# Shaping a minibinder against PAI 1

An arginine on one of our target's helices offers a binder two things: a charged tip to pair with and a long stem to lean on. The target is protease synthase and sporulation negative regulatory protein PAI 1, and the binder is a small helical protein. Every structure and binding verdict here is computed, not measured.

The target: MKLVIRKMNEEDIQQVQQVAKISWNHTYEGIIPREVQDNFLQSAYNDAMMHRRLEQSIVFVAEMEGKIVGFANFSGVKDEGKVELAAIYLYPEFQGNGIGTKLLEKGIIYLDGVKEMYINVEKDNAIGKAFYEAKGFQVVSEFDDDFDGHILKTIRMKLLV

Our starting binder: EDTWEEIKKLPAIIRFFIEMFLDYLEDGGDIEEVEEEIRELLRGFGNEKYFDVVIEYLREKLQ

Folding the sequences together gives this model.
Amino acid sequence: MKLVIRKMNEEDIQQVQQVAKISWNHTYEGIIPREVQDNFLQSAYNDAMMHRRLEQSIVFVAEMEGKIVGFANFSGVKDEGKVELAAIYLYPEFQGNGIGTKLLEKGIIYLDGVKEMYINVEKDNAIGKAFYEAKGFQVVSEFDDDFDGHILKTIRMKLLV
Amino acid sequence: EDTWEEIKKLPAIIRFFIEMFLDYLEDGGDIEEVEEEIRELLRGFGNEKYFDVVIEYLREKLQ
């Protein structure tokens, strides 16, 4: 099995959009109504926003034998060492194989000068929370995220790099 | 300021995109070129009413 972690390019957009859709549907089943998920995906992962992410953020893709199976989206380094990890998603069948770790590690190596990495994870997303805890992220706050009237209890976590 | 207090009410993922738009503008981009992207993003979360305050926030940060 050949796994490649590399920078996303324009040719990857449709495959990344598919990963986002399938991973969101799986992750938030029973947590976020499908209509709300669809509205989010259409707003945050439409073609224009994918181009914006390519131009104004850092996206790595996980490619398994020519097929994109996951991605991670990072901000640039801000405020003398702070980075947001805005998204990390894999097709469900590729989870638990160390790919998420490799995506995270690639971002840490690539982002010169990173000292603190931040994520926001929904409280009921047990798999995501467990992943971040296993990587050494620690809770720094909790807040409510209002997704078009659906309130998601959200945990903000930090990794010291 | 007052614009930041309104921006803080937006979902965290929208604030991530607002910072990306700010980066584009700080690199010399034109705010008129991204206005429809901002409006559509906000509309998708039922937050179109924040459009004017988001634009005001971005203009303040560019000063």

That arginine is R52, and it starts out paired with the binder's E37. The binder meets the target mainly through its second and third helices.

## D27->E + F45->M + N47->K

The binder's D27 grazes the target's Q56, F45 rests on the target's F40, S43 and F147, and N47 has no steady partner. Bearing these changes, the binder is predicted to bind more strongly, and it becomes the running best.

M45 keeps F40 and F147 and adds a backbone-to-backbone hydrogen bond with D148. K47 forms a salt bridge with D146, while E27 still only grazes Q56. Either new link could help, but we cannot divide the credit.

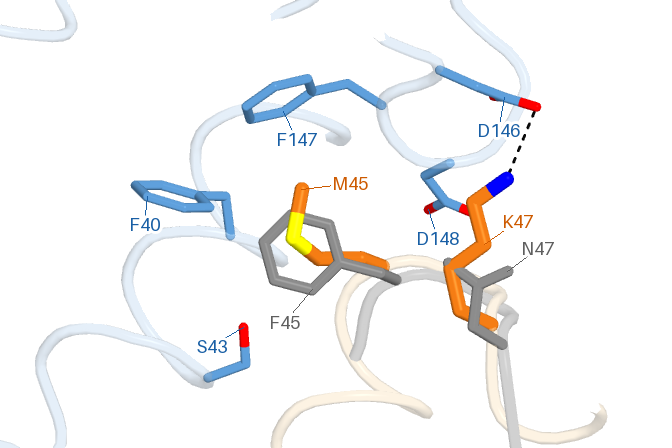
F45->M and N47->K beside the target's F40, S43, D146, F147 and D148, with old side chains gray, new ones orange and target residues blue. In every panel, a dashed line is a polar contact in that particular model; the text follows the consensus of the predictions, so the two can differ.

## K8->E

The binder's K8, in the first helix, makes no lasting target contact. The predicted change in binding: essentially none. Glutamate finds no partner either, which probably explains why reversing the charge matters so little. We keep K8.

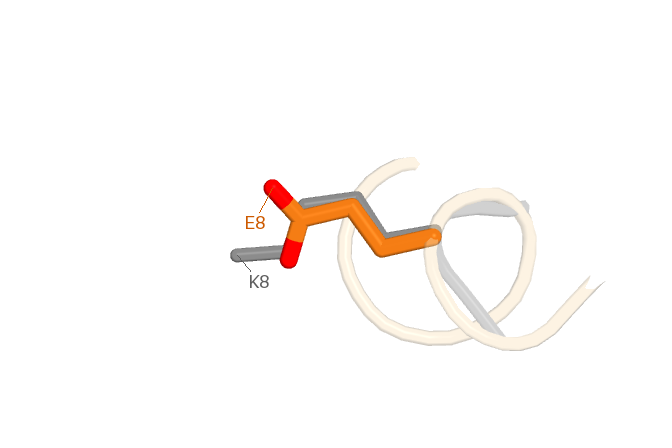
K8->E, with no target residue close enough to draw.

## F17->Y + D23->W + G44->R

The binder's F17 sits against the target's A44, M49 and R53, D23 pairs with K78, and G44 skims the surface around N39 and S43. Relative to the running best, this trio is predicted to disfavor the complex strongly.

Y17 adds hydrogen bonds to A44 and R53, W23 lies against Q56, S57, I58 and G76, and R44 reaches N39 and S43. But the K78 salt bridge goes, and M45 loses F147 and D148. The added bulk may unseat the binder, though no single change can be blamed. We discard all three.

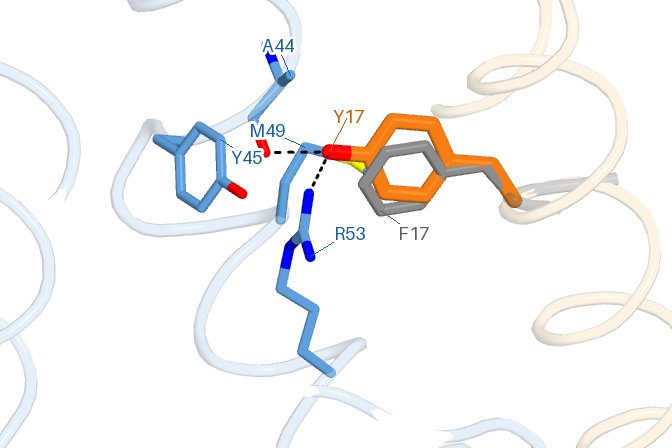
F17->Y with the target's A44, Y45, M49 and R53.

## A12->Q

The binder's A12 touches the target's F143, and its backbone hydrogen-bonds to D145. We look at glutamine here, and the prediction is that it does little to binding. Q12 gives up both contacts and leans on N120, apparently an even trade. Alanine stays.

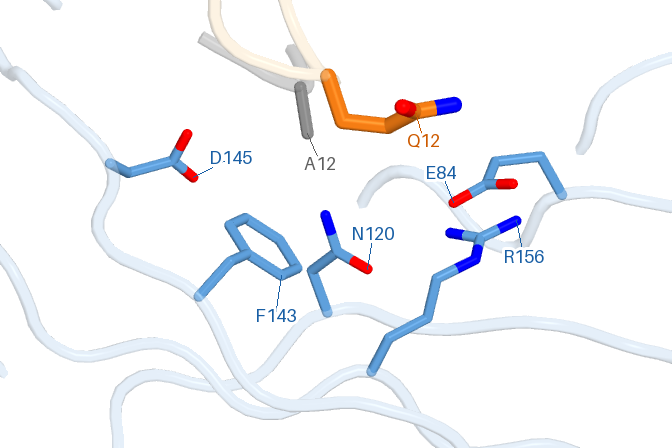
A12->Q with the target's E84, N120, F143, D145 and R156.

## E27->T

The binder's E27 only brushes the target's Q56. Should it become threonine, predicted affinity holds steady. T27 has no regular partner, suggesting that this position contributes little. We retain E27.

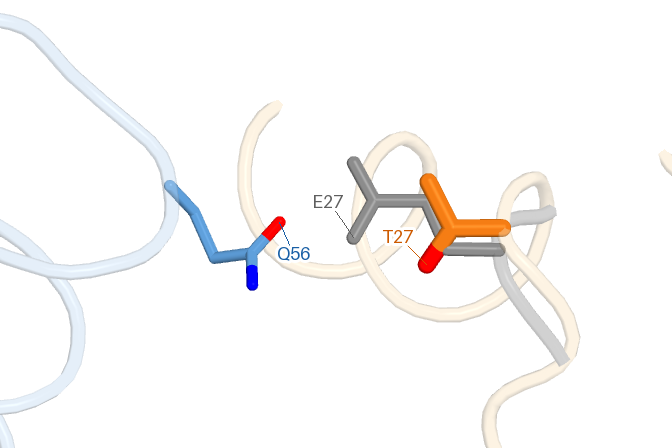
E27->T near the target's Q56.

## F17->W + M45->N + K47->E

The binder's F17 lies on the target's A44, M49 and R53, M45 holds F40, F147 and D148, and K47 pairs with D146. With these changes, the modelled binder binds far less strongly.

W17 contacts M49, R52 and R53. N45 trades its former partners for a hydrogen bond to S43, and E47 puts a negative charge beside D146. Lost nonpolar contact and charge repulsion are plausible causes, but neither is tested alone. The running best stands.

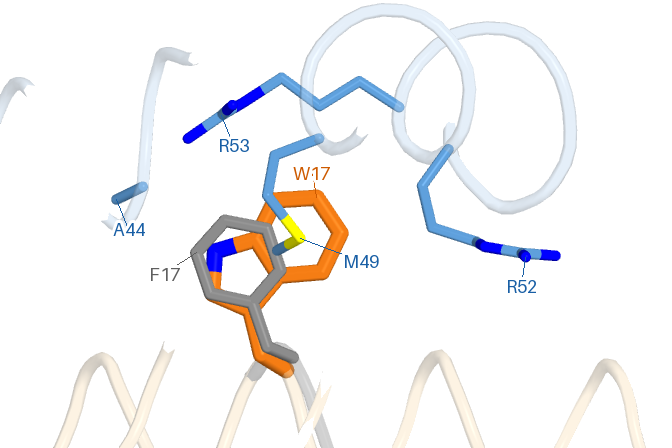
F17->W with the target's A44, M49, R52 and R53.

## K47->P

The binder's K47, in the fourth helix, makes that salt bridge with the target's D146. The computed verdict for proline: about the same binding.

P47 has no steady contact, and M45 loses its backbone bond to D148, while the binder's L41 picks up the target's M49. So both polar links appear dispensable, at least in this setting. We carry on with lysine.

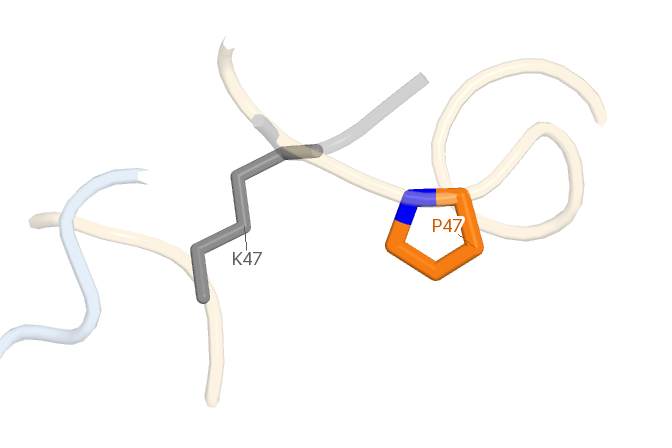
K47->P, with the old binder laid onto the new pose and no target residue close enough to draw.

## F21->N

The binder's F21 covers the target's M49 and R52. Compared with the running best, asparagine seems to disfavor the modelled complex. N21 hydrogen-bonds to R52 but no longer covers either residue. That polar bond is probably poor payment for a ring lying on a methionine and an arginine. F21 remains.

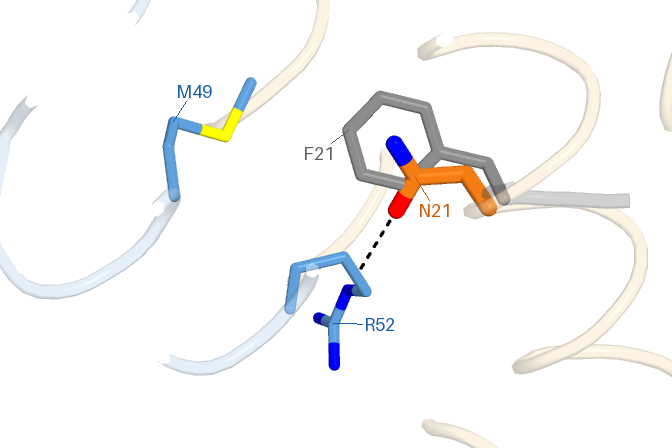
F21->N with the target's M49 and R52.

## L10->I + F16->W + L41->A

The binder's L10, in a loop, grazes the target's D145. F16 sits on N73, F74, S75, E84 and A86, largely strand residues, and L41 lightly touches S43 and A44. Looking at the three together, the predicted call is reduced binding.

W16 keeps the same partners, I10 still grazes D145, and A41 brushes only S43. The contacts do not explain the decline, and we take none of these forward.

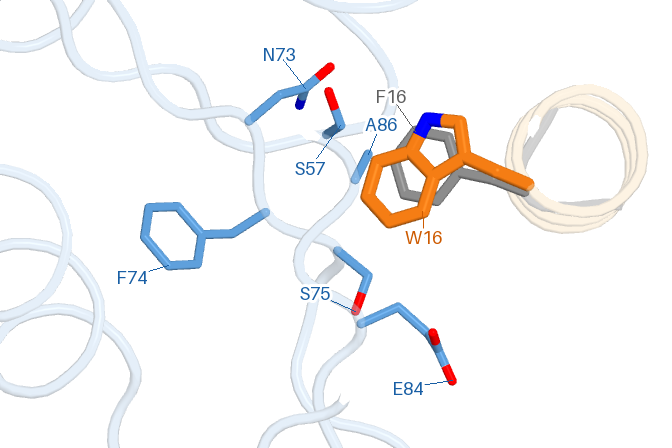
F16->W with the target's S57, N73, F74, S75, E84 and A86.

## M20->D

The binder's M20 nestles among the target's R52, R53, Q56 and S57. Should the binder carry aspartate here, its affinity is expected to fall.

D20 keeps only Q56 and forms no salt bridge, despite the nearby arginines. This spot likely suits a nonpolar side chain better than a short, charged one that is costly to strip of water. We leave methionine in place.

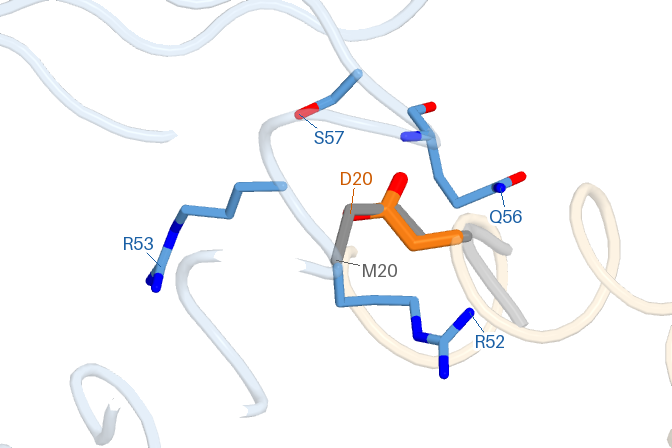
M20->D with the target's R52, R53, Q56 and S57.

## M45->L

The binder's M45 lies against the target's F40 and F147 and shares a backbone bond with D148. Bearing leucine, the binder is predicted to bind with much the same strength. L45 preserves all of this, so either aliphatic side chain seems to suit these rings. M45 stays.

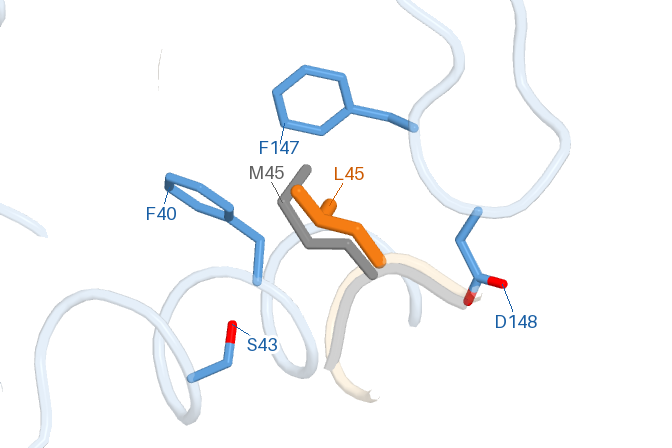
M45->L with the target's F40, S43, F147 and D148.

## I38->A

The binder's I38, in the third helix, has no steady contact with the target. The predicted effect of alanine on binding: an increase. This is our new running best.

A38 has no target partner either, but the binder's L41 now settles on the target's S43. Perhaps the smaller side chain lets the helix shift, though the contacts offer little explanation.

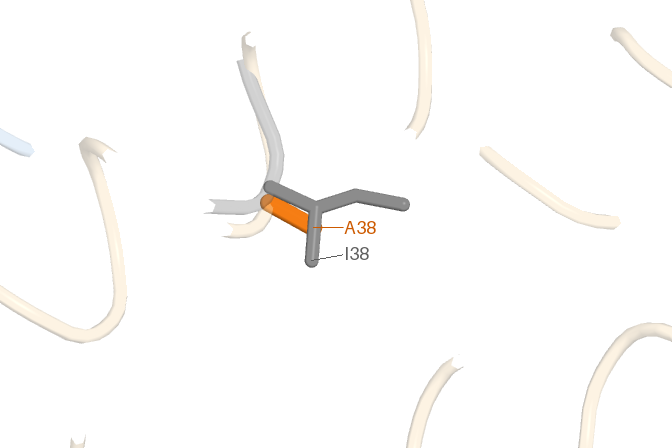
I38->A, with no target residue close enough to draw.

## Y24->Q

The binder's Y24 lies on the target's R52 and Q56, with a backbone hydrogen bond to Q56. Against the running best, glutamine is predicted to disfavor complex formation sharply.

Q24 still touches both and hydrogen-bonds to R52, and the binder's E27 gains a bond to Q56. Yet the backbone bond disappears, and F21 loses R52. The broad ring probably supports this patch in a way that extra polar bonds cannot. We keep tyrosine.

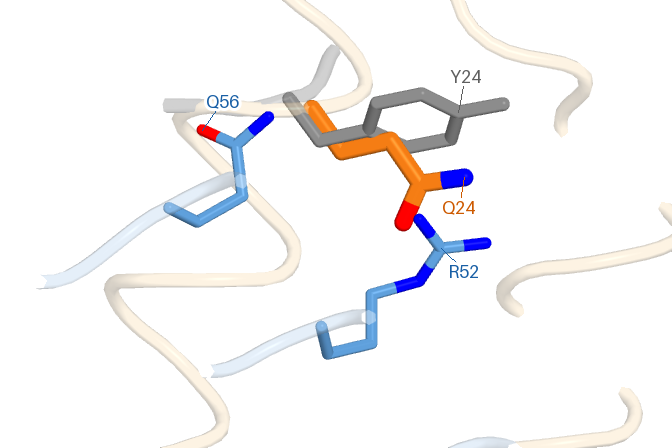
Y24->Q with the target's R52 and Q56.

## F17->M

The binder's F17 now touches the target's A44, M49, R52 and R53. We try methionine, and the prediction is little effect on binding.

M17 keeps A44 and M49 but lets go of the arginines, while the binder's I13 gains the target's F147. A sizeable nonpolar side chain may be enough here. F17 is retained.

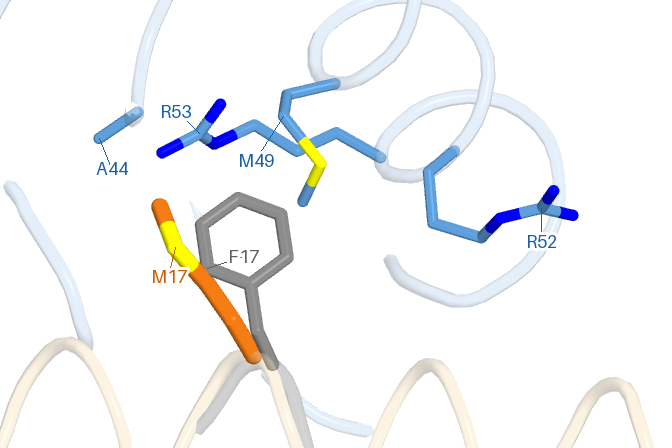
F17->M with the target's A44, M49, R52 and R53.

## M20->L

The binder's M20 still sits among the target's R52, R53, Q56 and S57. Should it become leucine, predicted affinity rises, and we adopt this design as the running best.

L20 keeps R52, Q56 and S57 but drops R53. The binder's F16 also loses F74 and E84, and its P11 loses F147, so added contact is not the explanation. Leucine may help by staying nonpolar, unlike aspartate, while being less flexible than methionine.

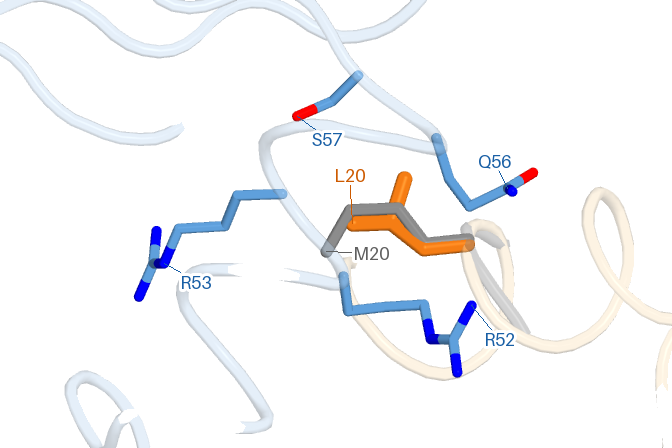
M20->L with the target's R52, R53, Q56 and S57.

## F17->P

The binder's F17, in the second helix, rests on the target's A44, M49, R52 and R53. Bearing proline, the binder is predicted to bind less strongly.

P17 reaches only M49. The binder's P11 and I13 gain contacts, but L20 loses S57, F21 loses R52, and E37 no longer rests on M49. Proline is small and cannot donate a helical backbone hydrogen bond, so it likely disturbs its neighbors too. We keep F17.

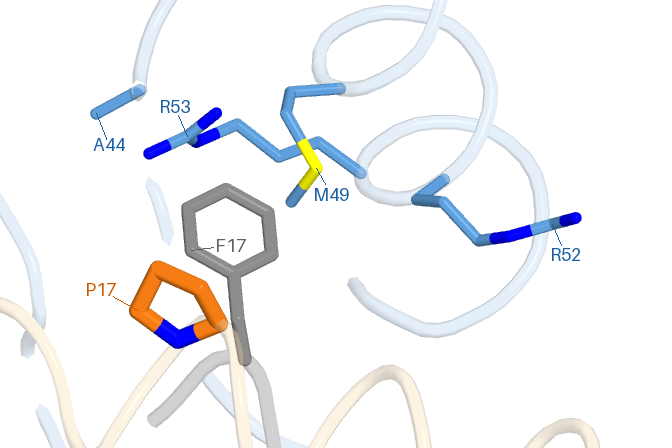
F17->P with the target's A44, M49, R52 and R53.

## The design we arrive at

The overall best carries M20->L + D27->E + I38->A + F45->M + N47->K. It is predicted to bind far better than the start, with a confidently modelled interface.

Its sequence: EDTWEEIKKLPAIIRFFIELFLDYLEEGGDIEEVEEEARELLRGMGKEKYFDVVIEYLREKLQ

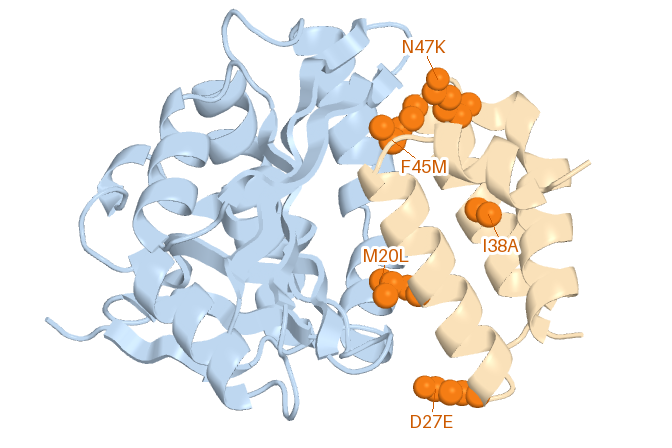
The final complex, with the target pale blue, the binder pale orange and side chains that differ from the start as orange spheres.

## What this target wants

The predictions favor a nonpolar face on the binder's second helix, laid over the target's M49, R52, R53 and Q56. That means phenylalanine or methionine at 17, leucine at 20, and rings at 21 and 24. Beside them, the binder's F16 covers the target's strands and I13 meets F40. In the third helix, methionine or leucine at 45 suits the target's F40 and F147, and alanine is preferred to isoleucine at 38.

Salt bridges join the binder's D23, E37 and K47 to the target's K78, R52 and D146, though only the last is probed alone, and it appears optional. Binder positions 8, 12 and 27 tolerate the changes tried.

The predictions argue against proline at 17 and, more tentatively, against adding bulk at several positions at once. Above all, they argue against trading the nonpolar surface at 20, 21 or 24 for the polar side chains tried, even when these offer R52 a hydrogen bond.